# Minibinder design against holo-[acyl-carrier-protein] synthase

Target, holo-[acyl-carrier-protein] synthase from Atribacterota: MKQGILVGVDIVEIERVEKAVERFGDRFLNRLFLEEELSFYRSPGRRREGIAALFCGKEAVKKLFLSKNFLLPWRQVKIEHTSGGKPEVKLSPLVPAFFEEIDISISHSHQFAIAVAIGVEKEGVNNGTG

Starting minibinder: SIIKRQLKKLEKMAEKDPNKELEVDGIVFTVAELVEMYEMVVPPDMESSGVSEDDDNVIYFSPFARFWAELTRDIFAANQ

Computed backbone of the complex, before any changes:
Amino acid sequence: MKQGILVGVDIVEIERVEKAVERFGDRFLNRLFLEEELSFYRSPGRRREGIAALFCGKEAVKKLFLSKNFLLPWRQVKIEHTSGGKPEVKLSPLVPAFFEEIDISISHSHQFAIAVAIGVEKEGVNNGTG
Amino acid sequence: SIIKRQLKKLEKMAEKDPNKELEVDGIVFTVAELVEMYEMVVPPDMESSGVSEDDDNVIYFSPFARFWAELTRDIFAANQ
Repeated sequence: MKQGILVGVDIVEIERVEKAVERFGDRFLNRLFLEEELSFYRSPGRRREGIAALFCGKEAVKKLFLSKNFLLPWRQVKIEHTSGGKPEVKLSPLVPAFFEEIDISISHSHQFAIAVAIGVEKEGVNNGTG
Repeated sequence: SIIKRQLKKLEKMAEKDPNKELEVDGIVFTVAELVEMYEMVVPPDMESSGVSEDDDNVIYFSPFARFWAELTRDIFAANQ
């Protein structure tokens, strides 16, 4: 039986994320992100694009899980970076194991961040058929 | 739509007391702040172009709308 491949994609204007951060500060950020995700961004200029990229990445993963009818909480997905800078997805143990692998790619310009998340379904999983 | 219903609730509350504080997970927002946040997440151009009135499509085309909808749902649940 073939494994299914599901995709989540998101794009966001960086300025819109910046406005929310400027207006609401930690009340906005702490709703979305874990402290260790935020600690990687020291420069205000790079913090702007970095935070938008994290938001976009989390949203792409959340959209991937919507394909399984699961509302993934913002703080139950973490975007980490390897020593080479590649983003990796880490999920809370409370998240159902729908996928044997999840991978993500994130890119941004000065104006936009885009993220794509790909999930390889576990072998033998039927896609929503009862 | 859920977003429209929640916005109407907040706007009605704002008419009575825009400075009313609502708390979720130890974080406080005023009613006026939640209405302002909505205005930030739904730009007029994006709302009128390419956004479907289907429940799921609105959420997918407006990434901040999902955040706002989840936040306001959690706030209403916590302050009932």

All structures and binding effects described here are computed, not measured.

## Strand 2 and helix 2

Owing to Val28→Thr and Pro43→Lys, the modelled complex strengthens greatly. Binder position 28 hydrogen-bonds to target Arg27 through the backbone with either side chain. Lys43 gives up the proline's contact with target Arg16, but binder Val41 and Asp45 now lie against that arginine, and binder Phe29 reaches target Phe24. Removing a proline may let helix 2 settle more closely, although neither replacement is tested alone. Both are carried forward.

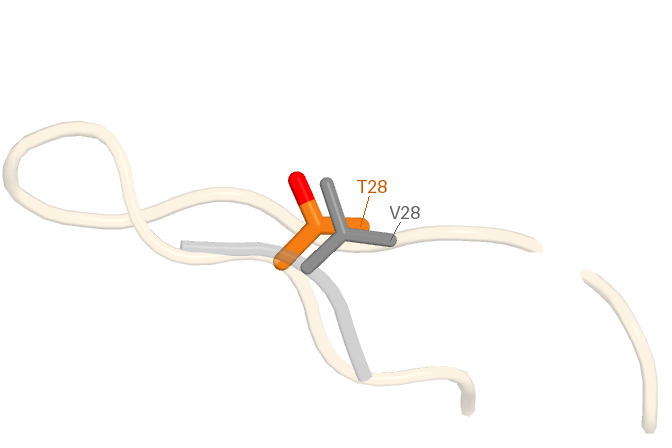
Val28→Thr, with the old side chain gray and the new one orange; target residues, blue in other close-ups, are too distant to be drawn. Here and below, any dashes link polar atoms that lie close in one sampled model; some don't hold up in repeat predictions, and the text doesn't count them.

According to the prediction, Glu33→Lys and Val41→Met make the binder worse at holding the target. Glu33 forms salt bridges with target Arg23 and Arg27, whereas lysine brings a like charge close to Arg23. Met41 reaches beyond the valine's partner, target Arg16, to target Ala20, Phe24 and Phe28. The charge reversal probably outweighs this added packing, and neither replacement is kept.

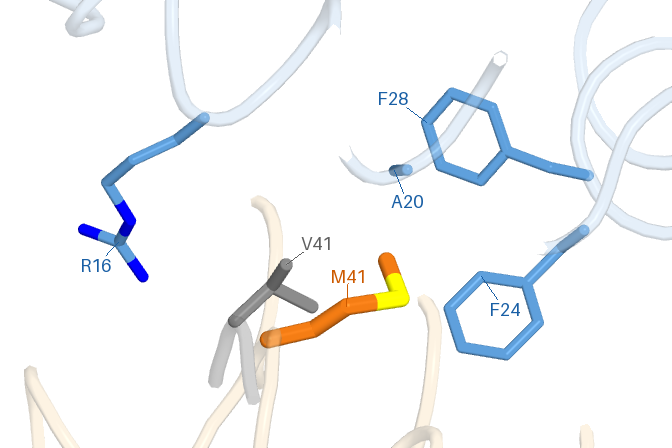
Val41→Met beside target Arg16, Ala20, Phe24 and Phe28.

## Helix positions around the interface

Gln6→Asn, Met46→Ile and Ile75→Met are evaluated together for their effect on binding, and the computed call is favorable. None of these positions has a lasting contact with the target before or after. Elsewhere, binder Phe64 gains target Val12, while binder Asp25 loses its salt bridge to target Arg31 and binder Glu70 its hydrogen bond to target Trp74. These contacts do not readily explain the gain. All three replacements join Thr28 and Lys43 in the best design so far.

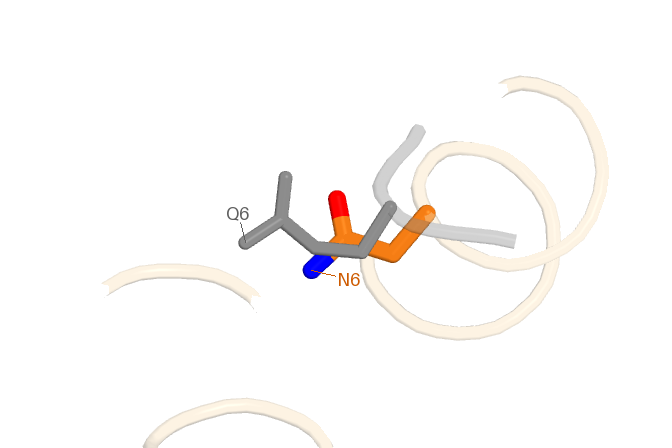
Gln6→Asn, with no target residue near enough to be drawn.

## Helix 3 and its neighbors

Introduced into the binder, Phe67→Val and Arg73→Ser give a predicted affinity that is severely compromised. Phe67 sits among target Phe28, Arg31, Leu32, Phe55 and Trp74, and the shorter valine no longer reaches the first two. Arg73 only grazes target Leu71, and serine finds no regular partner. An underfilled hydrophobic patch is the likelier cause, and the variant is dropped.

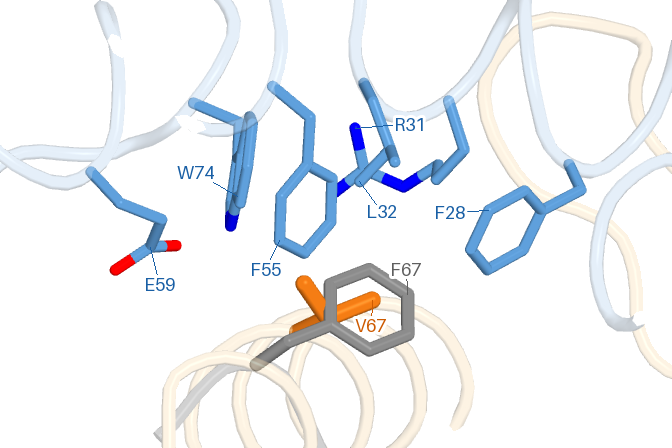
Phe67→Val among target Phe28, Arg31, Leu32, Phe55, Glu59 and Trp74.

Taken as a pair, Glu36→Asn and Phe67→Leu appear in the model to disfavor binding strongly. Leucine retains the ring's hydrophobic partners but loses target Arg31. Asn36 offers target Arg23 a hydrogen bond in place of packing and a salt bridge, and binder Glu33 loses its bridge to that arginine too. Weaker charge pairing and the missing ring may both contribute. Neither replacement is retained.

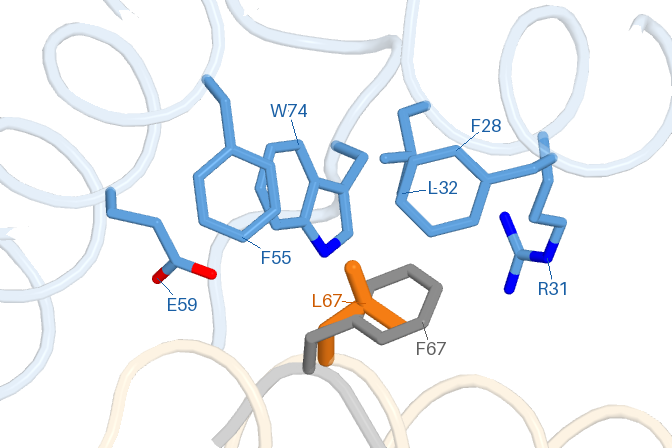
Phe67→Leu with target Phe28, Arg31, Leu32, Phe55, Glu59 and Trp74.

Applied to this binder, Glu33→Pro, Ser48→Thr and Phe64→Tyr are predicted to be highly detrimental to binding. The variant cannot be placed reliably on the target, so its contacts are unknown. Proline removes the charge that pairs with target Arg23 and Arg27 and may distort helix 2. Tyrosine adds a hydroxyl to a ring lodged among target Val12, Arg16, Val17, Phe28 and Phe55, a largely nonpolar setting. Ser48 only brushes target Glu13 and Arg16, making it a weaker suspect. The variant is discarded.

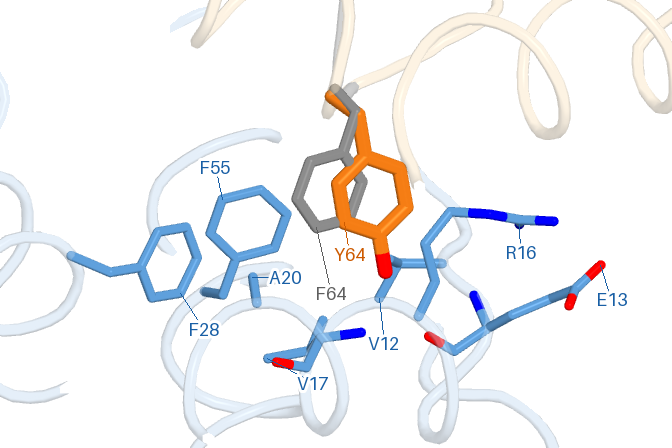
Phe64→Tyr, laid onto the earlier design's pose, with target Val12, Arg16, Val17, Phe28 and Phe55.

Owing to Phe64→Ala and Glu70→Phe, the complex is expected to weaken greatly. Alanine gives up the ring's packing and merely skims target Phe55, Glu59 and Trp74. Phe70 loses the glutamate's salt bridge to target Lys62 without gaining a stable contact. The binder also shifts on the target, which suggests that one or both original residues help to seat it. The best design so far is unchanged.

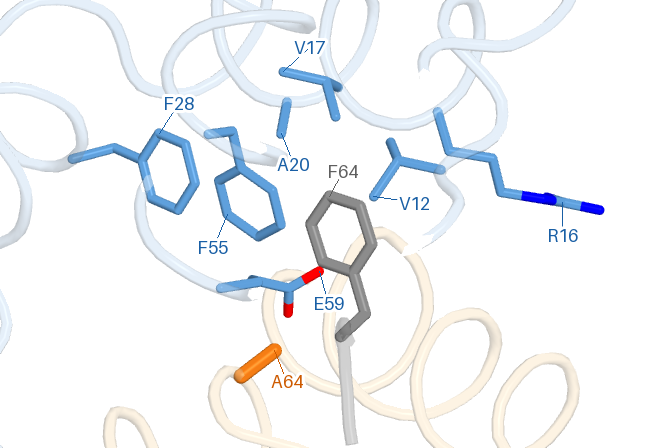
Phe64→Ala with target Val12, Arg16, Val17, Ala20, Phe28, Phe55 and Glu59.

According to the prediction, Thr28→Phe, Arg66→Gln and Phe67→Leu make the binder much worse at holding the target. Binder position 28 keeps its backbone hydrogen bond to target Arg27. Arg66 forms salt bridges with target Asp10 and Glu59, despite the nearby positive charge of target Lys63, while neutral glutamine makes only glancing contacts. Leu67 again misses target Arg31. The contacts point toward the helix 3 replacements, and nothing is carried forward.

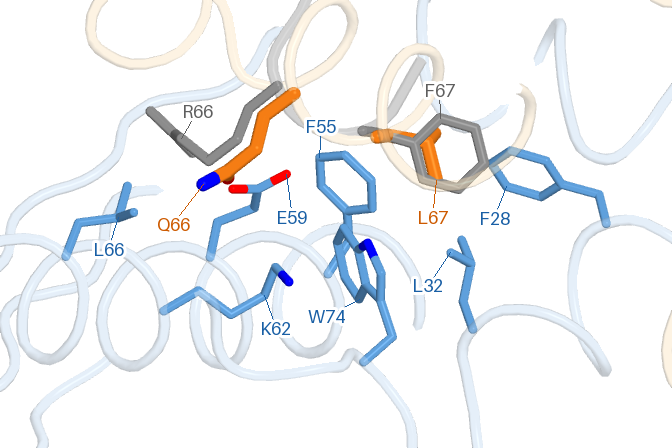
Phe67→Leu and Arg66→Gln facing target Phe28, Leu32, Phe55, Glu59, Lys62, Leu66 and Trp74.

When Val24→Tyr, Arg66→Tyr and Glu70→Ser are evaluated for binding, the computed call is strongly unfavorable. Binder position 24 has little contact with target Arg31 either way. Tyr66 rests against target Glu59, Lys62 and Leu66, and Ser70 hydrogen-bonds to target Arg31, but the salt bridges at both positions are gone. Since binder Phe67 remains, the loss suggests that these charge pairs matter in their own right. The variant is set aside.

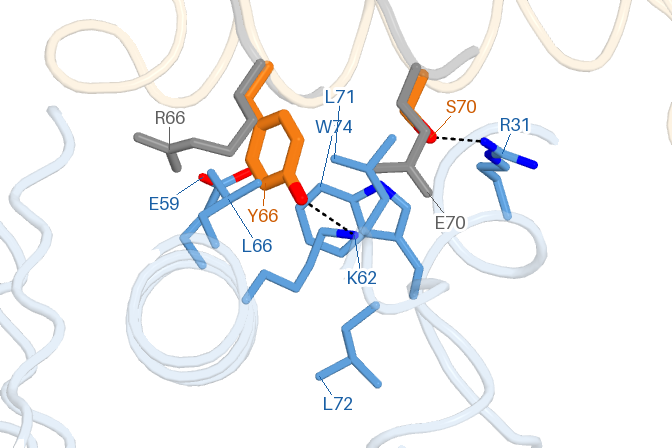
Arg66→Tyr and Glu70→Ser near target Arg31, Glu59, Lys62, Leu66 and Trp74.

Introduced together, Phe67→Asn, Glu70→Asp and Arg73→Ile give a modelled affinity that is compromised. Asn67 stays against target Phe55 and Trp74, hydrogen-bonding to the latter, but loses target Phe28, Arg31 and Leu32. Asp70 keeps the salt bridge to target Lys62 and adds one to target Arg31, while Ile73 loses a faint contact with target Leu71. The new polar bonds may explain why the loss is smaller than in the variants with Val67 or Leu67. These replacements are not kept either.

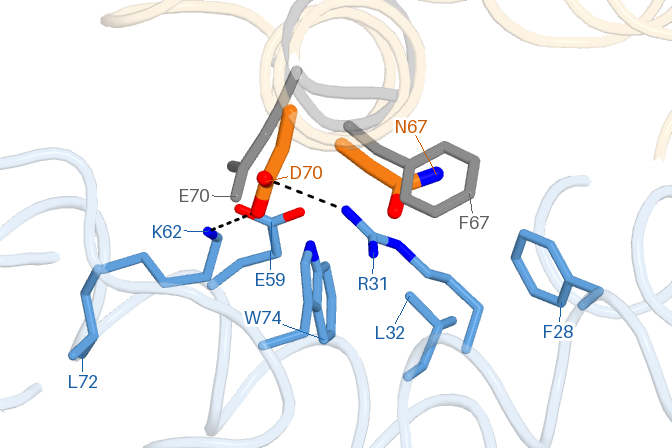
Phe67→Asn and Glu70→Asp with target Phe28, Arg31, Leu32, Lys62 and Trp74.

## The strands, their loop and helix 2

Taken as a set, Asp25→Met, Phe29→Tyr and Asp45→Tyr appear to disfavor predicted binding strongly. Met25 loses a marginal contact with target Arg31, and Tyr29 lies against target Phe24 and Arg27 as phenylalanine does. The clearest change is at binder position 45, where tyrosine forfeits both packing and a salt bridge with target Arg16. That may account for part of the loss, though a cost from the Tyr29 hydroxyl cannot be excluded. The variant is dropped.

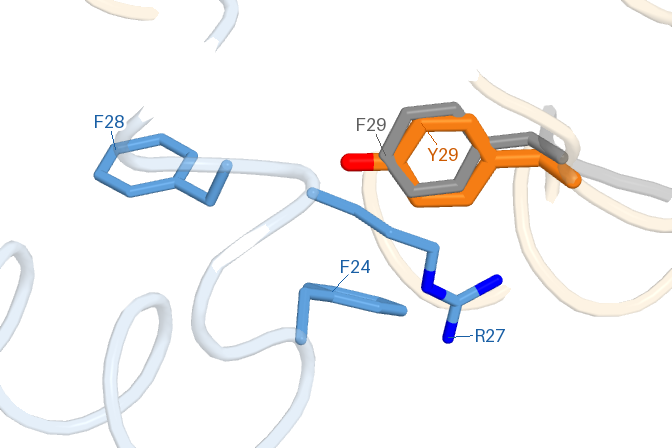
Phe29→Tyr beside target Phe24, Arg27 and Phe28.

Applied to the best design so far, Glu36→Trp and Pro44→Tyr are predicted to be very harmful to binding. Trp36 covers target Arg23 and Phe24, and Tyr44 meets target Arg16 more fully than proline does. However, target Arg23 loses its salt bridges to binder Glu36 and Glu33, as well as its contact with binder Met40. Aromatic bulk seems a poor substitute for charge pairing here, and neither replacement is adopted.

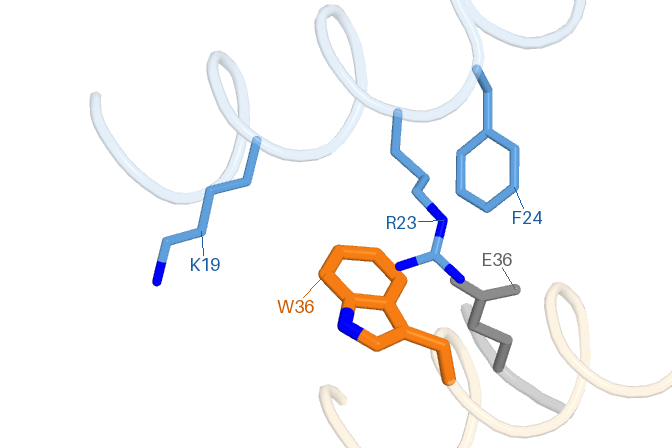
Glu36→Trp next to target Lys19, Arg23 and Phe24.

Owing to Ile27→Tyr, Glu36→Asp and Pro44→Asp, the computed complex weakens sharply. Tyr27 stays on target Arg27 and Asn30, hydrogen-bonds to the latter, and trades target Arg31 for Asp26. Asp36 keeps the salt bridge to target Arg23 without the longer glutamate's packing, and Asp44 loses a slight contact with target Arg16. Binder Val41, Pro63 and Phe64 also lose some packing. No single cause stands out, and the variant is discarded.

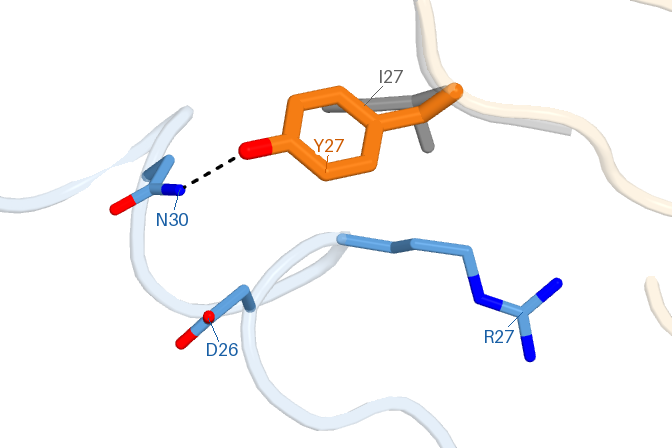
Ile27→Tyr, with the old binder laid onto the new pose, near target Asp26, Arg27 and Asn30.

According to the prediction, Asp25→Pro and Asp45→Gly leave the binder worse at holding the target. Pro25 loses only a light contact with target Arg31. Glycine removes the side chain that lies along target Arg16 and pairs with its charge, and it may also loosen helix 2. This again suggests a role for binder Asp45, and neither replacement is kept.

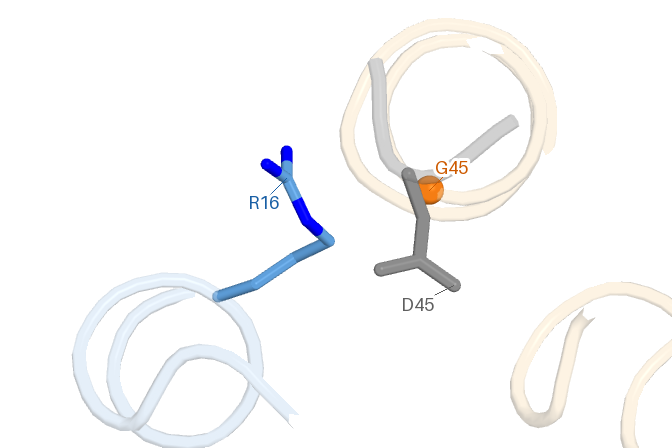
Asp45→Gly opposite target Arg16.

## From the loop and strand 2 to helix 3

Asp25→Gly and Arg73→Tyr are evaluated for their effect on binding, and the predicted call is about neutral. The original side chains only graze target Arg31 and Leu71, respectively, and the new residues have no persistent partners. This tolerance suggests that earlier losses involving binder positions 25 and 73 owe more to the accompanying replacements. The best design so far stays as it is.

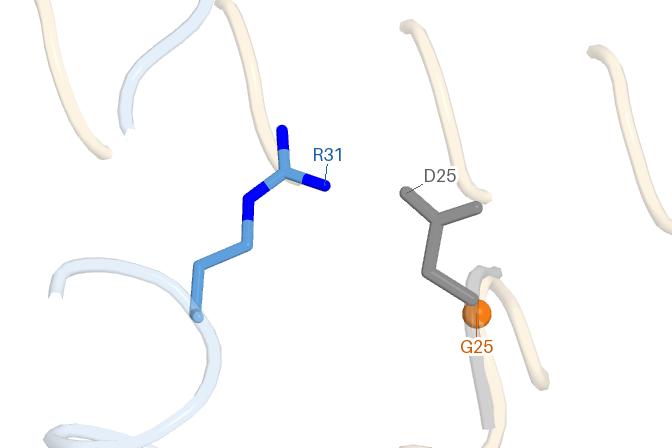
Asp25→Gly near target Arg31.

Introduced into the binder, Phe29→Asn, Arg66→Tyr and Phe67→Asn give an expected affinity that is greatly reduced. No dependable bound arrangement emerges, so new contacts cannot be assigned. The replacements remove the ring facing target Phe24 and Arg27, the charge paired with target Asp10 and Glu59, and the ring beside target Leu32 and Trp74. Losing these together plausibly leaves too little to anchor the binder, and the variant is dropped.

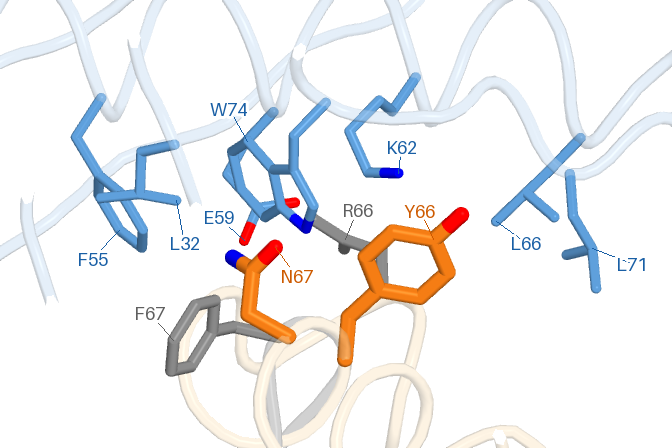
Phe67→Asn and Arg66→Tyr, laid onto the earlier design's pose, with target Leu32, Phe55, Glu59, Lys62, Leu66 and Trp74.

## The whole interface

The best design overall carries Gln6→Asn, Val28→Thr, Pro43→Lys, Met46→Ile and Ile75→Met. It is predicted to bind far better than the starting design, and its interface is modelled with confidence.

Final sequence: SIIKRNLKKLEKMAEKDPNKELEVDGITFTVAELVEMYEMVVKPDIESSGVSEDDDNVIYFSPFARFWAELTRDMFAANQ

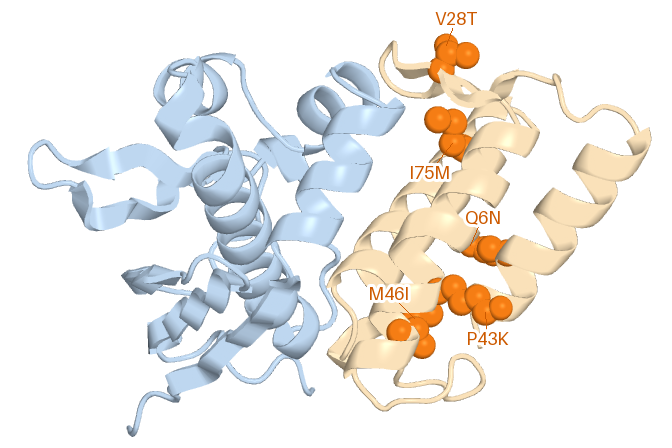
The final complex, with the target pale blue, the binder pale orange and the side chains that differ from the start shown as orange spheres.

The predictions favor a hydrophobic center bordered by complementary charges, though every variant combines replacements, so individual roles are inferred. At the center, binder Phe64 and Phe67, together with Pro63, cover the patch formed by target Val12, Val17, Phe28, Leu32, Phe55 and Trp74. Both phenylalanine positions appear to need a large, nonpolar ring. Binder Phe29, Met37 and Met40 add nonpolar packing around target Phe24.

Around this center, the predictions favor acidic side chains facing the target's basic ones: binder Glu33 with target Arg23 and Arg27, Glu36 with target Arg23, Asp45 with target Arg16, Glu70 with target Lys62, and Asp74 with target Arg31. Binder Arg66 supplies the positive partner for target Asp10 and Glu59. Backbone hydrogen bonds link binder Thr28 to target Arg27 and binder Tyr60 to target Lys63.

The predictions argue against shrinking the central rings or making them polar, reversing the charge at binder position 33, and trading salt bridges for aromatic bulk. Binder positions 25 and 73 appear more tolerant. The computed gains come from variants that leave the central rings and the charged residues above in place and alter positions at the edge of the interface or beyond it.